The target is a WXG100 family type VII secretion target from Lactobacillales.

Target sequence: MSKIEINGSELTSAIETATSMQKAIKDSLSKADKLQAKLKDCKWRGEAKQSFVAYFDLIHQYHQDFEKALNKQKKALKFLDEAIPDFDSLPAPTKVRNL

Starting minibinder, 94 residues: MITIEEFKERKKKLKKIAKAILFLKSIGNEKEAEKELEKFIRKSSEIFEDIIDVADEIIEKDELTKEDREALGLFLDMNQDSYEKVGPVISKNN

Backbone model:
Amino acid sequence: MSKIEINGSELTSAIETATSMQKAIKDSLSKADKLQAKLKDCKWRGEAKQSFVAYFDLIHQYHQDFEKALNKQKKALKFLDEAIPDFDSLPAPTKVRNL
Amino acid sequence: MITIEEFKERKKKLKKIAKAILFLKSIGNEKEAEKELEKFIRKSSEIFEDIIDVADEIIEKDELTKEDREALGLFLDMNQDSYEKVGPVISKNN
């Protein structure tokens, strides 16, 4: 007998992918924060530094926005994943494994 | 450390991904646009990390070479146009 299932493994894989990408972005943002601090307290001066700092700050902002978007996506996926087991455990639901 | 040539190749790929996102959105293919957006996020994060690693090594030097300053200059051309085209798409997902 064949089963029709909700793709729980695809949901789990999506959560793992989002988590891995979010960690990579958070790690790079942590490094970026440290570099920004070094740029404030370093001996490098002049127009080239000012230009680099301006563009670095802009790209840093885009990546902060990326992290926020991934975090929201991951939270939504985790909420759905947690809700599915709760529905399966409810007494007298009409829902079955096949949903 | 990433080479200058490798960095240029990654910038070209990022630009192509940004164009693909805009095209797919324009024809209403939201599912494929989302896949390309995830690719853009991954690839742009890799480039951002490369910039951080190169800059962190360079600015700790007692003396910057011409090659060091040229590498930093390449980072100033960071596909800003691509980020500006994709940024509104990312913000809408928030």
């Amino acid at each position: 007998m064949s089963k029709i299932e909700i793709n729980g493994s695809e949901l789990t894989s999506a959560i793992e992918t989002a988590t891995s990408m979010q960690k990579a972005i958070k790690d790079s943002l942590s490094k970026a924060d440290k570099l920004q601090a070094k740029l404030k307290d370093c001996k490098w001066r002049g127009e080239a530094k000012q230009s680099f700092v301006a563009y670095f700050d802009l790209i840093h902002q885009y990546h902060q926005d990326f992290e926020k978007a991934l975090n929201k996506q991951k939270k939504a996926l985790k909420f759905l994943d947690e809700a599915i087991p709760d529905f399966d455990s409810l007494p007298a639901p009409t829902k079955v494994r096949n949903l | 450390m990433i080479t200058i040539e490798e960095f240029k190749e990654r910038k070209k790929k990022l630009k192509k991904i940004a164009k693909a996102i805009l095209f797919l959105k324009s024809i209403g293919n939201e599912k494929e646009a989302e896949k390309e957006l995830e690719k853009f996020i991954r690839k742009s994060s890799e480039i951002f990390e490369d910039i951080i690693d190169v800059a962190d090594e360079i600015i700790e030097k007692d003396e910057l070479t011409k090659e060091d300053r040229e590498a930093l200059g390449l980072f100033l051309d960071m596909n800003q146009d691509s980020y500006e085209k994709v940024g509104p798409v990312i913000s809408k997902n928030n």

The site is largely helical, combining nonpolar target residues such as M21, L35, F52, F56 and F66 with polar ones such as K31, K38 and H63. The binder meets it mainly through helices 2 and 3. Every structure and effect on binding reported here is computed, not measured. All mutations are in the binder, and the starting design is the first running best.

## Design 1: L76M/Y83F

Should L76M/Y83F be made, recognition of the target is predicted to continue essentially unaltered. In helix 3, M76 keeps target S51 and Y55 but leaves F52. Lacking a hydroxyl, F83 loses the hydrogen bond to target H63, along with contact with target I59, but stays against Y62, H63 and F66. The ring may matter more than the hydroxyl. Neither mutation is kept.

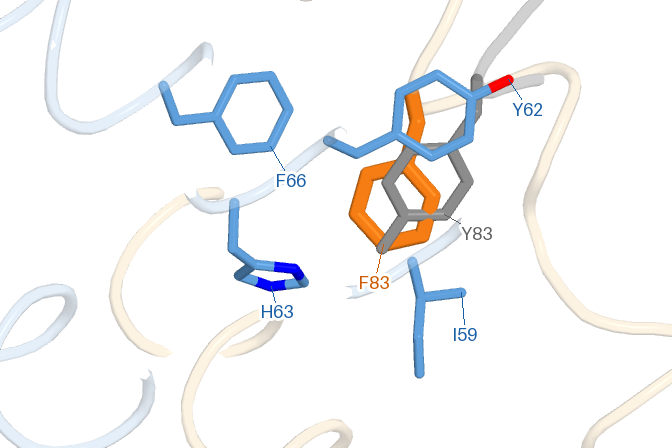
Y83F beside target I59, Y62, H63 and F66, with the old side chain gray, the new one orange and target residues blue. Each close-up shows one of several predicted models, with close polar atoms joined by dashes; the text goes by what most predictions agree on, which may be fewer bonds.

## Design 2: L64S/E84P

In the L64S/E84P variant, modelled binding is weaker than in the running best. Serine at loop position 64 loses target W44, while P84 meets target L58. The binder shifts, and its E49 loses a salt bridge to target K31. Proline may distort helix 3, though its effect is not isolated. Both are discarded.

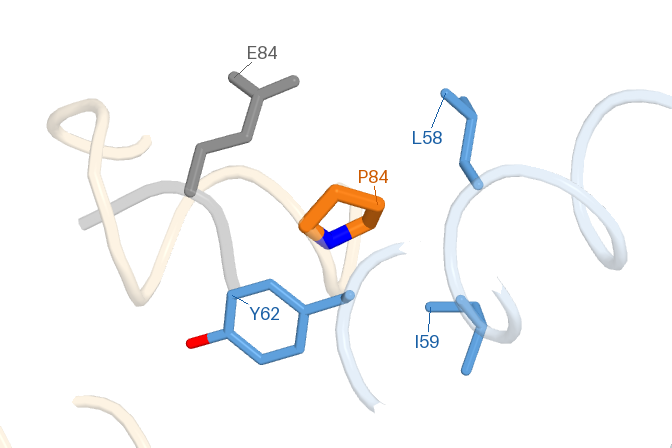
E84P near target L58, I59 and Y62, with the old binder laid onto the new pose.

## Design 3: F48I/L72I

Per the model, F48I/L72I probably impairs recognition of the target. F48, in helix 2, lies among target A32, F56, I59, H60 and H63, of which isoleucine reaches only I59 and H63. In helix 3, I72 retains target W44 but loses F52. Poorer filling of this largely nonpolar surface is the likely cost, and the pair is dropped.

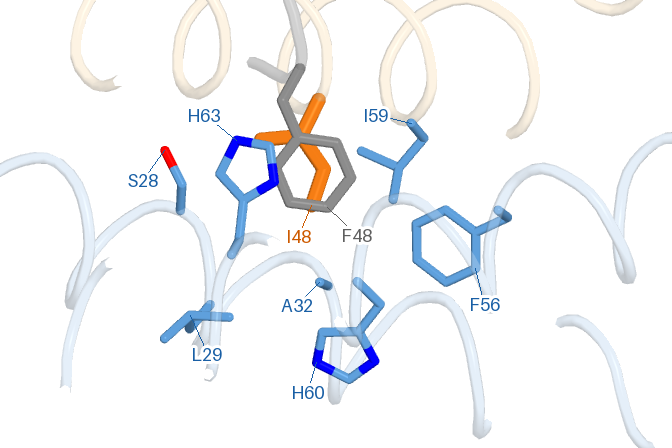
F48I among target A32, F56, I59, H60 and H63.

## Design 4: A55Q/I59Y

If A55Q/I59Y were made, predicted binding would be severely compromised. In helix 2, A55 sits against target L35 and F52, and binder I59 against target L35, K38 and L39. The variant cannot be placed reliably, so crowding by the larger, more polar side chains is only an inference. Neither is retained.

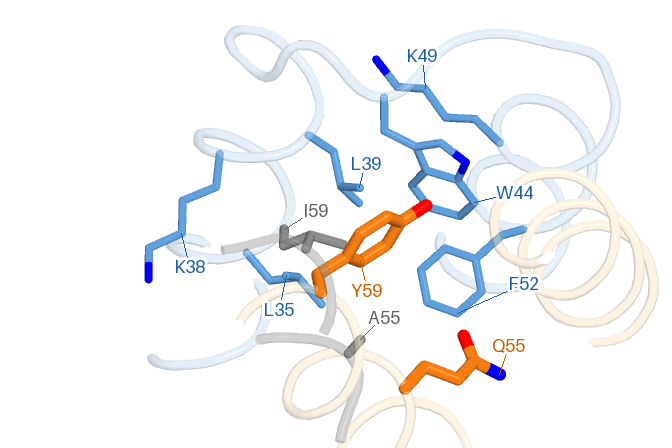
A55Q/I59Y laid onto the earlier pose, near target L35, K38, L39 and F52.

## Design 5: F48A/E84Y

Should F48A/E84Y be made, recognition is expected to deteriorate sharply. No dependable arrangement of the complex emerges. Alanine removes the ring lodged between target A32, F56 and H63, whereas E84 only grazes target Y62. An emptied pocket is therefore the likelier cause, and the running best stands.

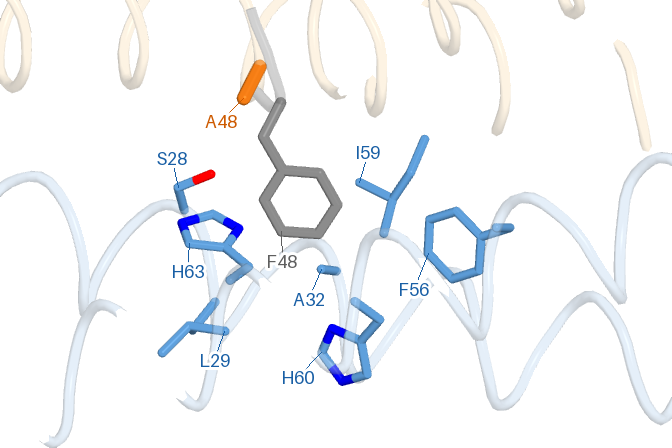
F48A with target A32, F56, I59 and H63.

## Design 6: I52Y/D53E

In the I52Y/D53E variant, computed binding is far weaker than in the running best. I52, in helix 2, fits against target K31, A32 and F56, while D53 merely brushes K31. The new binding geometry is uncertain, but a bulky tyrosine seems more disruptive than a slightly longer acid. Both are set aside.

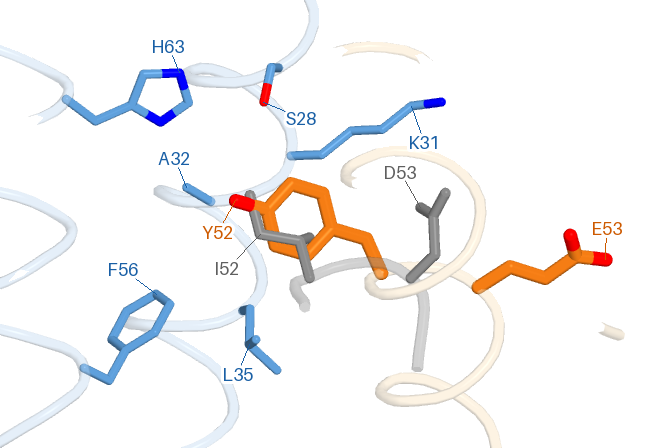
I52Y/D53E beside target K31, A32, L35 and F56.

## Design 7: A55L/Y83P

Per the model, A55L/Y83P probably impairs recognition severely, leaving no trustworthy pose. Leucine may overfill the space beside target L35 and F52. Proline removes the ring that meets target Y62, H63 and F66, and may kink helix 3. Either could suffice, and neither is kept.

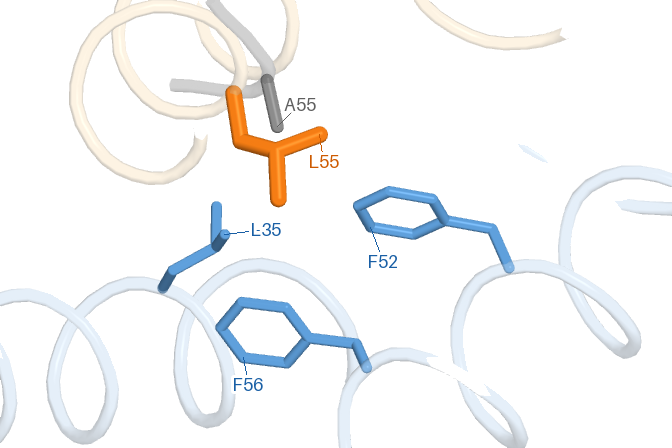
A55L laid onto the earlier pose, with target L35, F52 and F56.

## Design 8: F48W/A55L

If F48W/A55L were made, modelled binding would be greatly compromised. Both mutations enlarge helix 2 side chains already in contact with the target, at F56 and H63 for position 48 and at L35 and F52 for position 55. The bulk plausibly holds the helices apart, although no reliable complex is available to show it. The pair is discarded.

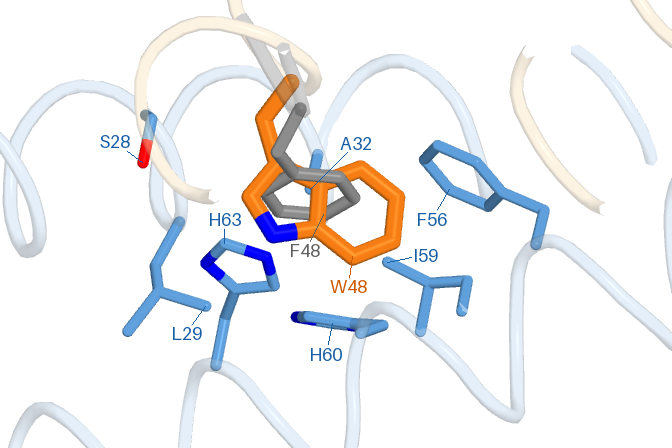
F48W laid onto the earlier pose, among target A32, F56, H60 and H63.

## Design 9: E34P/L72A

Should E34P/L72A be made, recognition is predicted to deteriorate drastically, with the binder's placement unresolved. E34 hardly reaches target Q73, but proline there could disrupt the backbone hydrogen bonding of helix 2. Alanine at 72 removes most of the side chain that meets target W44 and F52. The effects cannot be separated, and both mutations are dropped.

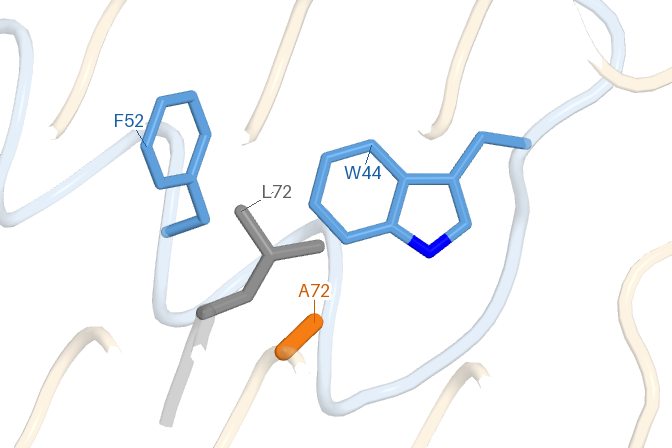
L72A beside target W44 and F52.

## Design 10: S44Q/S45N

In the S44Q/S45N variant, predicted binding is about as strong as in the running best. Both helix 2 serines make only marginal contact. Q44 now reaches target F66, and N45 meets target I25 and hydrogen-bonds to S28 and H63. Contacts lost elsewhere with target L39 and S51, or the cost of burying amides, may offset these gains. Neither is carried forward.

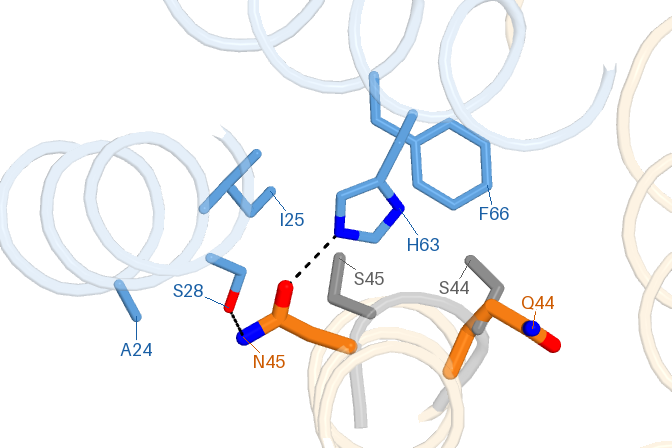
S44Q/S45N with target I25, S28, H63 and F66.

## Design 11: R42F/D62G

Per the model, R42F/D62G probably enhances recognition of the target. In helix 2, position 42 trades target M21 for S20 and A24, small residues that can accommodate a flat ring. Loop position 62 has no lasting contact in either form, but glycine may relax the turn, and binder I58 replaces L64 against target W44. Either mutation could be responsible. This becomes the running best.

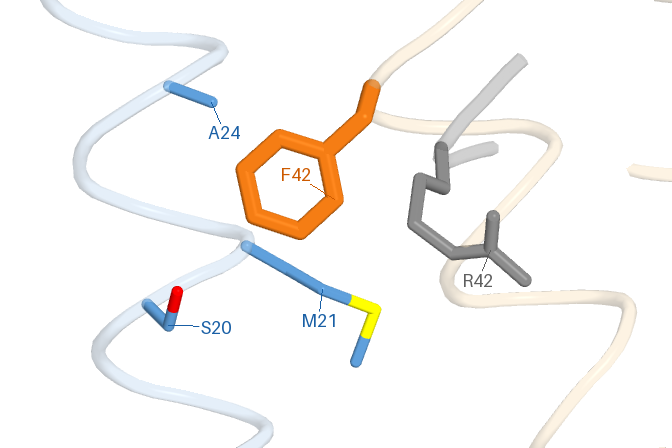
R42F near target S20, M21 and A24.

## Design 12: L76M/E84K

If L76M/E84K were made, computed binding would probably improve. The flexible M76 adds target S51 to an existing contact with Y55, and binder L64 regains target W44. K84, like the glutamate before it, only skims target Y62. L76M brings no gain alongside Y83F in design 1, so the background or the charge reversal may matter. Both are carried forward.

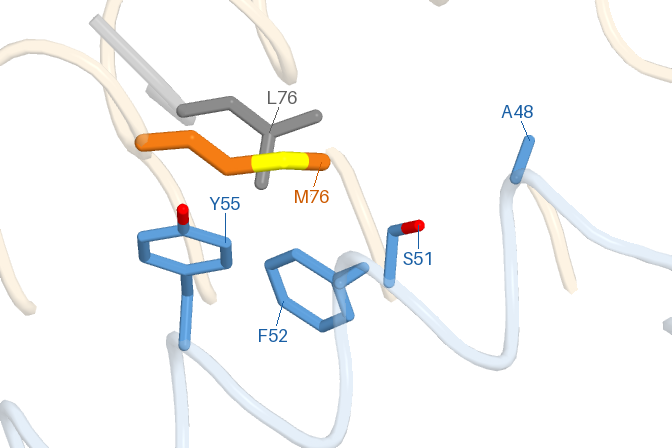
L76M with target A48, S51, F52 and Y55.

## Design 13: F42A/F75Y

Should F42A/F75Y be made, recognition is expected to deteriorate. F42 by now only brushes target M21, and alanine makes no stable contact. In helix 3, F75 rests against target F52, F56 and I59, whereas Y75 disengages, perhaps because this nonpolar patch offers its hydroxyl no partner. Neither is adopted.

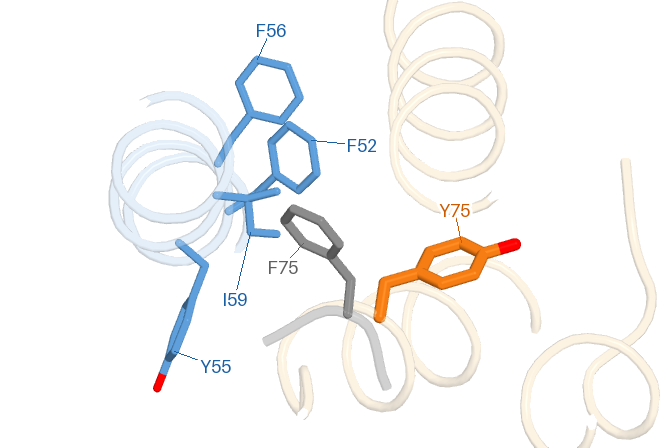
F75Y beside target F52, Y55, F56 and I59.

## Design 14: E34D/F42I/N79Y

In the E34D/F42I/N79Y variant, modelled binding is stronger than in the running best. In helix 3, N79 touches only target Y55, but Y79 spreads across target I59, Y62, H63 and F66 and hydrogen-bonds to the side chain and backbone of H63. Tyrosine appears well suited to this mix of aromatic and polar partners. D34 gains a hydrogen bond to target Q73, while I42 stays peripheral.

Elsewhere, binder K31, L37 and E38 engage target E10, M21 and T17, respectively, as some contacts with target W44 and F52 lapse. No mutation's contribution is isolated, and all three enter the running best.

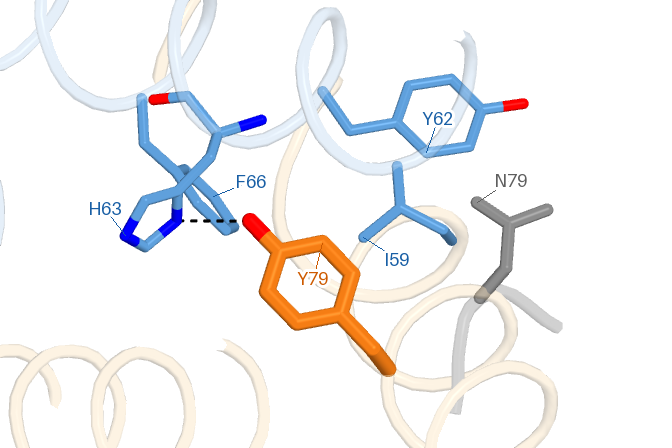
N79Y among target I59, Y62, H63 and F66, with the old binder laid onto the new pose.

## Design 15: D53T/K61R

Per the model, D53T/K61R probably leaves recognition intact. Threonine gives up the salt bridge from D53 to target K31, and position 61, at the end of helix 2, stays off the interface. The bridge from binder K31 to target E10 also disappears, suggesting that these ion pairs contribute little. The running best is unchanged.

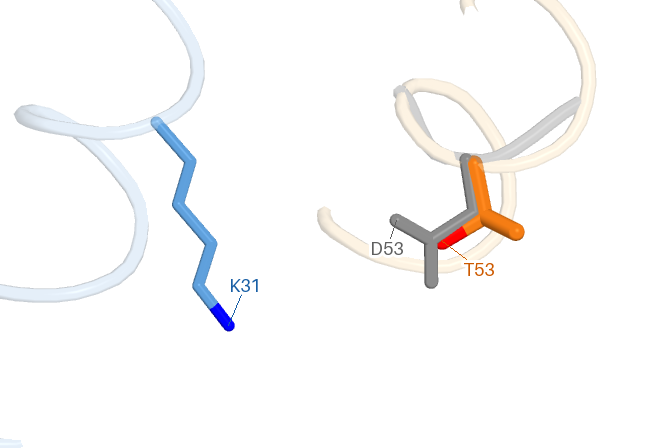
D53T beside target K31.

## Design 16: I42M/A55F/N93E

If I42M/A55F/N93E were made, predicted binding would be heavily compromised. M42 meets target A24, E93 remains clear of the target, and F55 adds target F56 to L35 and F52. However, binder D34 and S45 lose hydrogen bonds to target Q73 and H63, and binder F48 loses target L29. The ring at 55 may lever helix 2 out of place despite its local gains. None is kept.

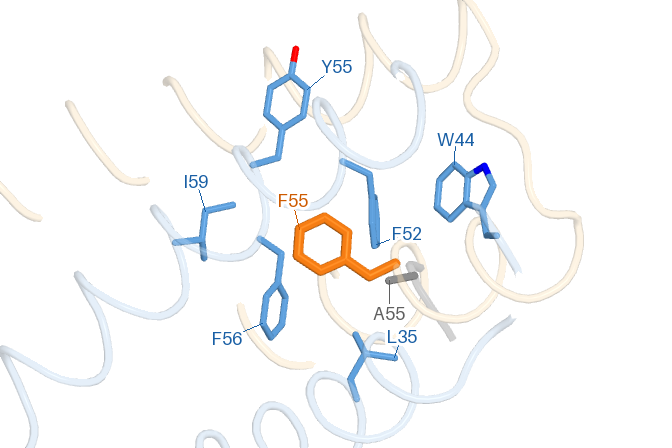
A55F with target L35, F52 and F56.

## Overall best and interface requirements

Design 14 is the overall best, with far better predicted binding than the start. It carries E34D/R42I/D62G/L76M/N79Y/E84K, and its interface is modelled with confidence.

Final sequence: MITIEEFKERKKKLKKIAKAILFLKSIGNEKEADKELEKFIIKSSEIFEDIIDVADEIIEKGELTKEDREALGLFMDMYQDSYKKVGPVISKNN

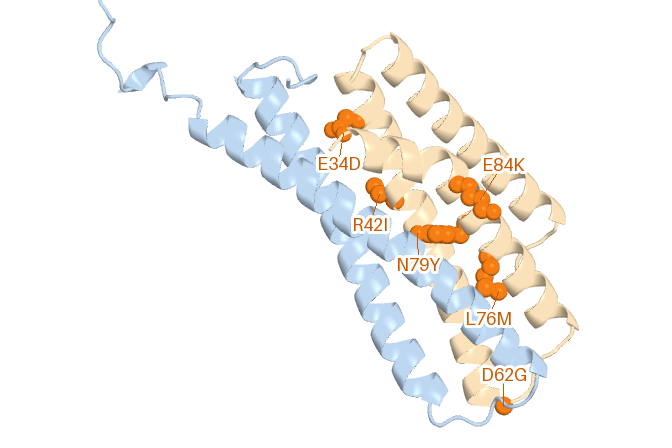
The final complex, with the target pale blue, the binder pale orange and side chains that differ from the start as orange spheres.

The predictions favor a closely fitted nonpolar face on binder helix 2: I41 against target M21 and L70, phenylalanine at 48, isoleucine at 52 and alanine at 55. On helix 3 they favor leucine at 72 against target F52, methionine at 76 beside target Y55, and aromatic rings at 79 and 83 around target Y62 and F66, with Y79 also hydrogen-bonding to target H63. Binder positions 44, 45, 53 and 61 appear more tolerant.

The predictions disfavor enlarging binder position 55, replacing F48 with a smaller or larger residue, trimming L72, placing tyrosine at 52, 59 or 75, and putting proline in a helix. Because the mutations come in groups, each preference is an inference. Overall, side chains that fit the available space fare better than those that simply add contacts.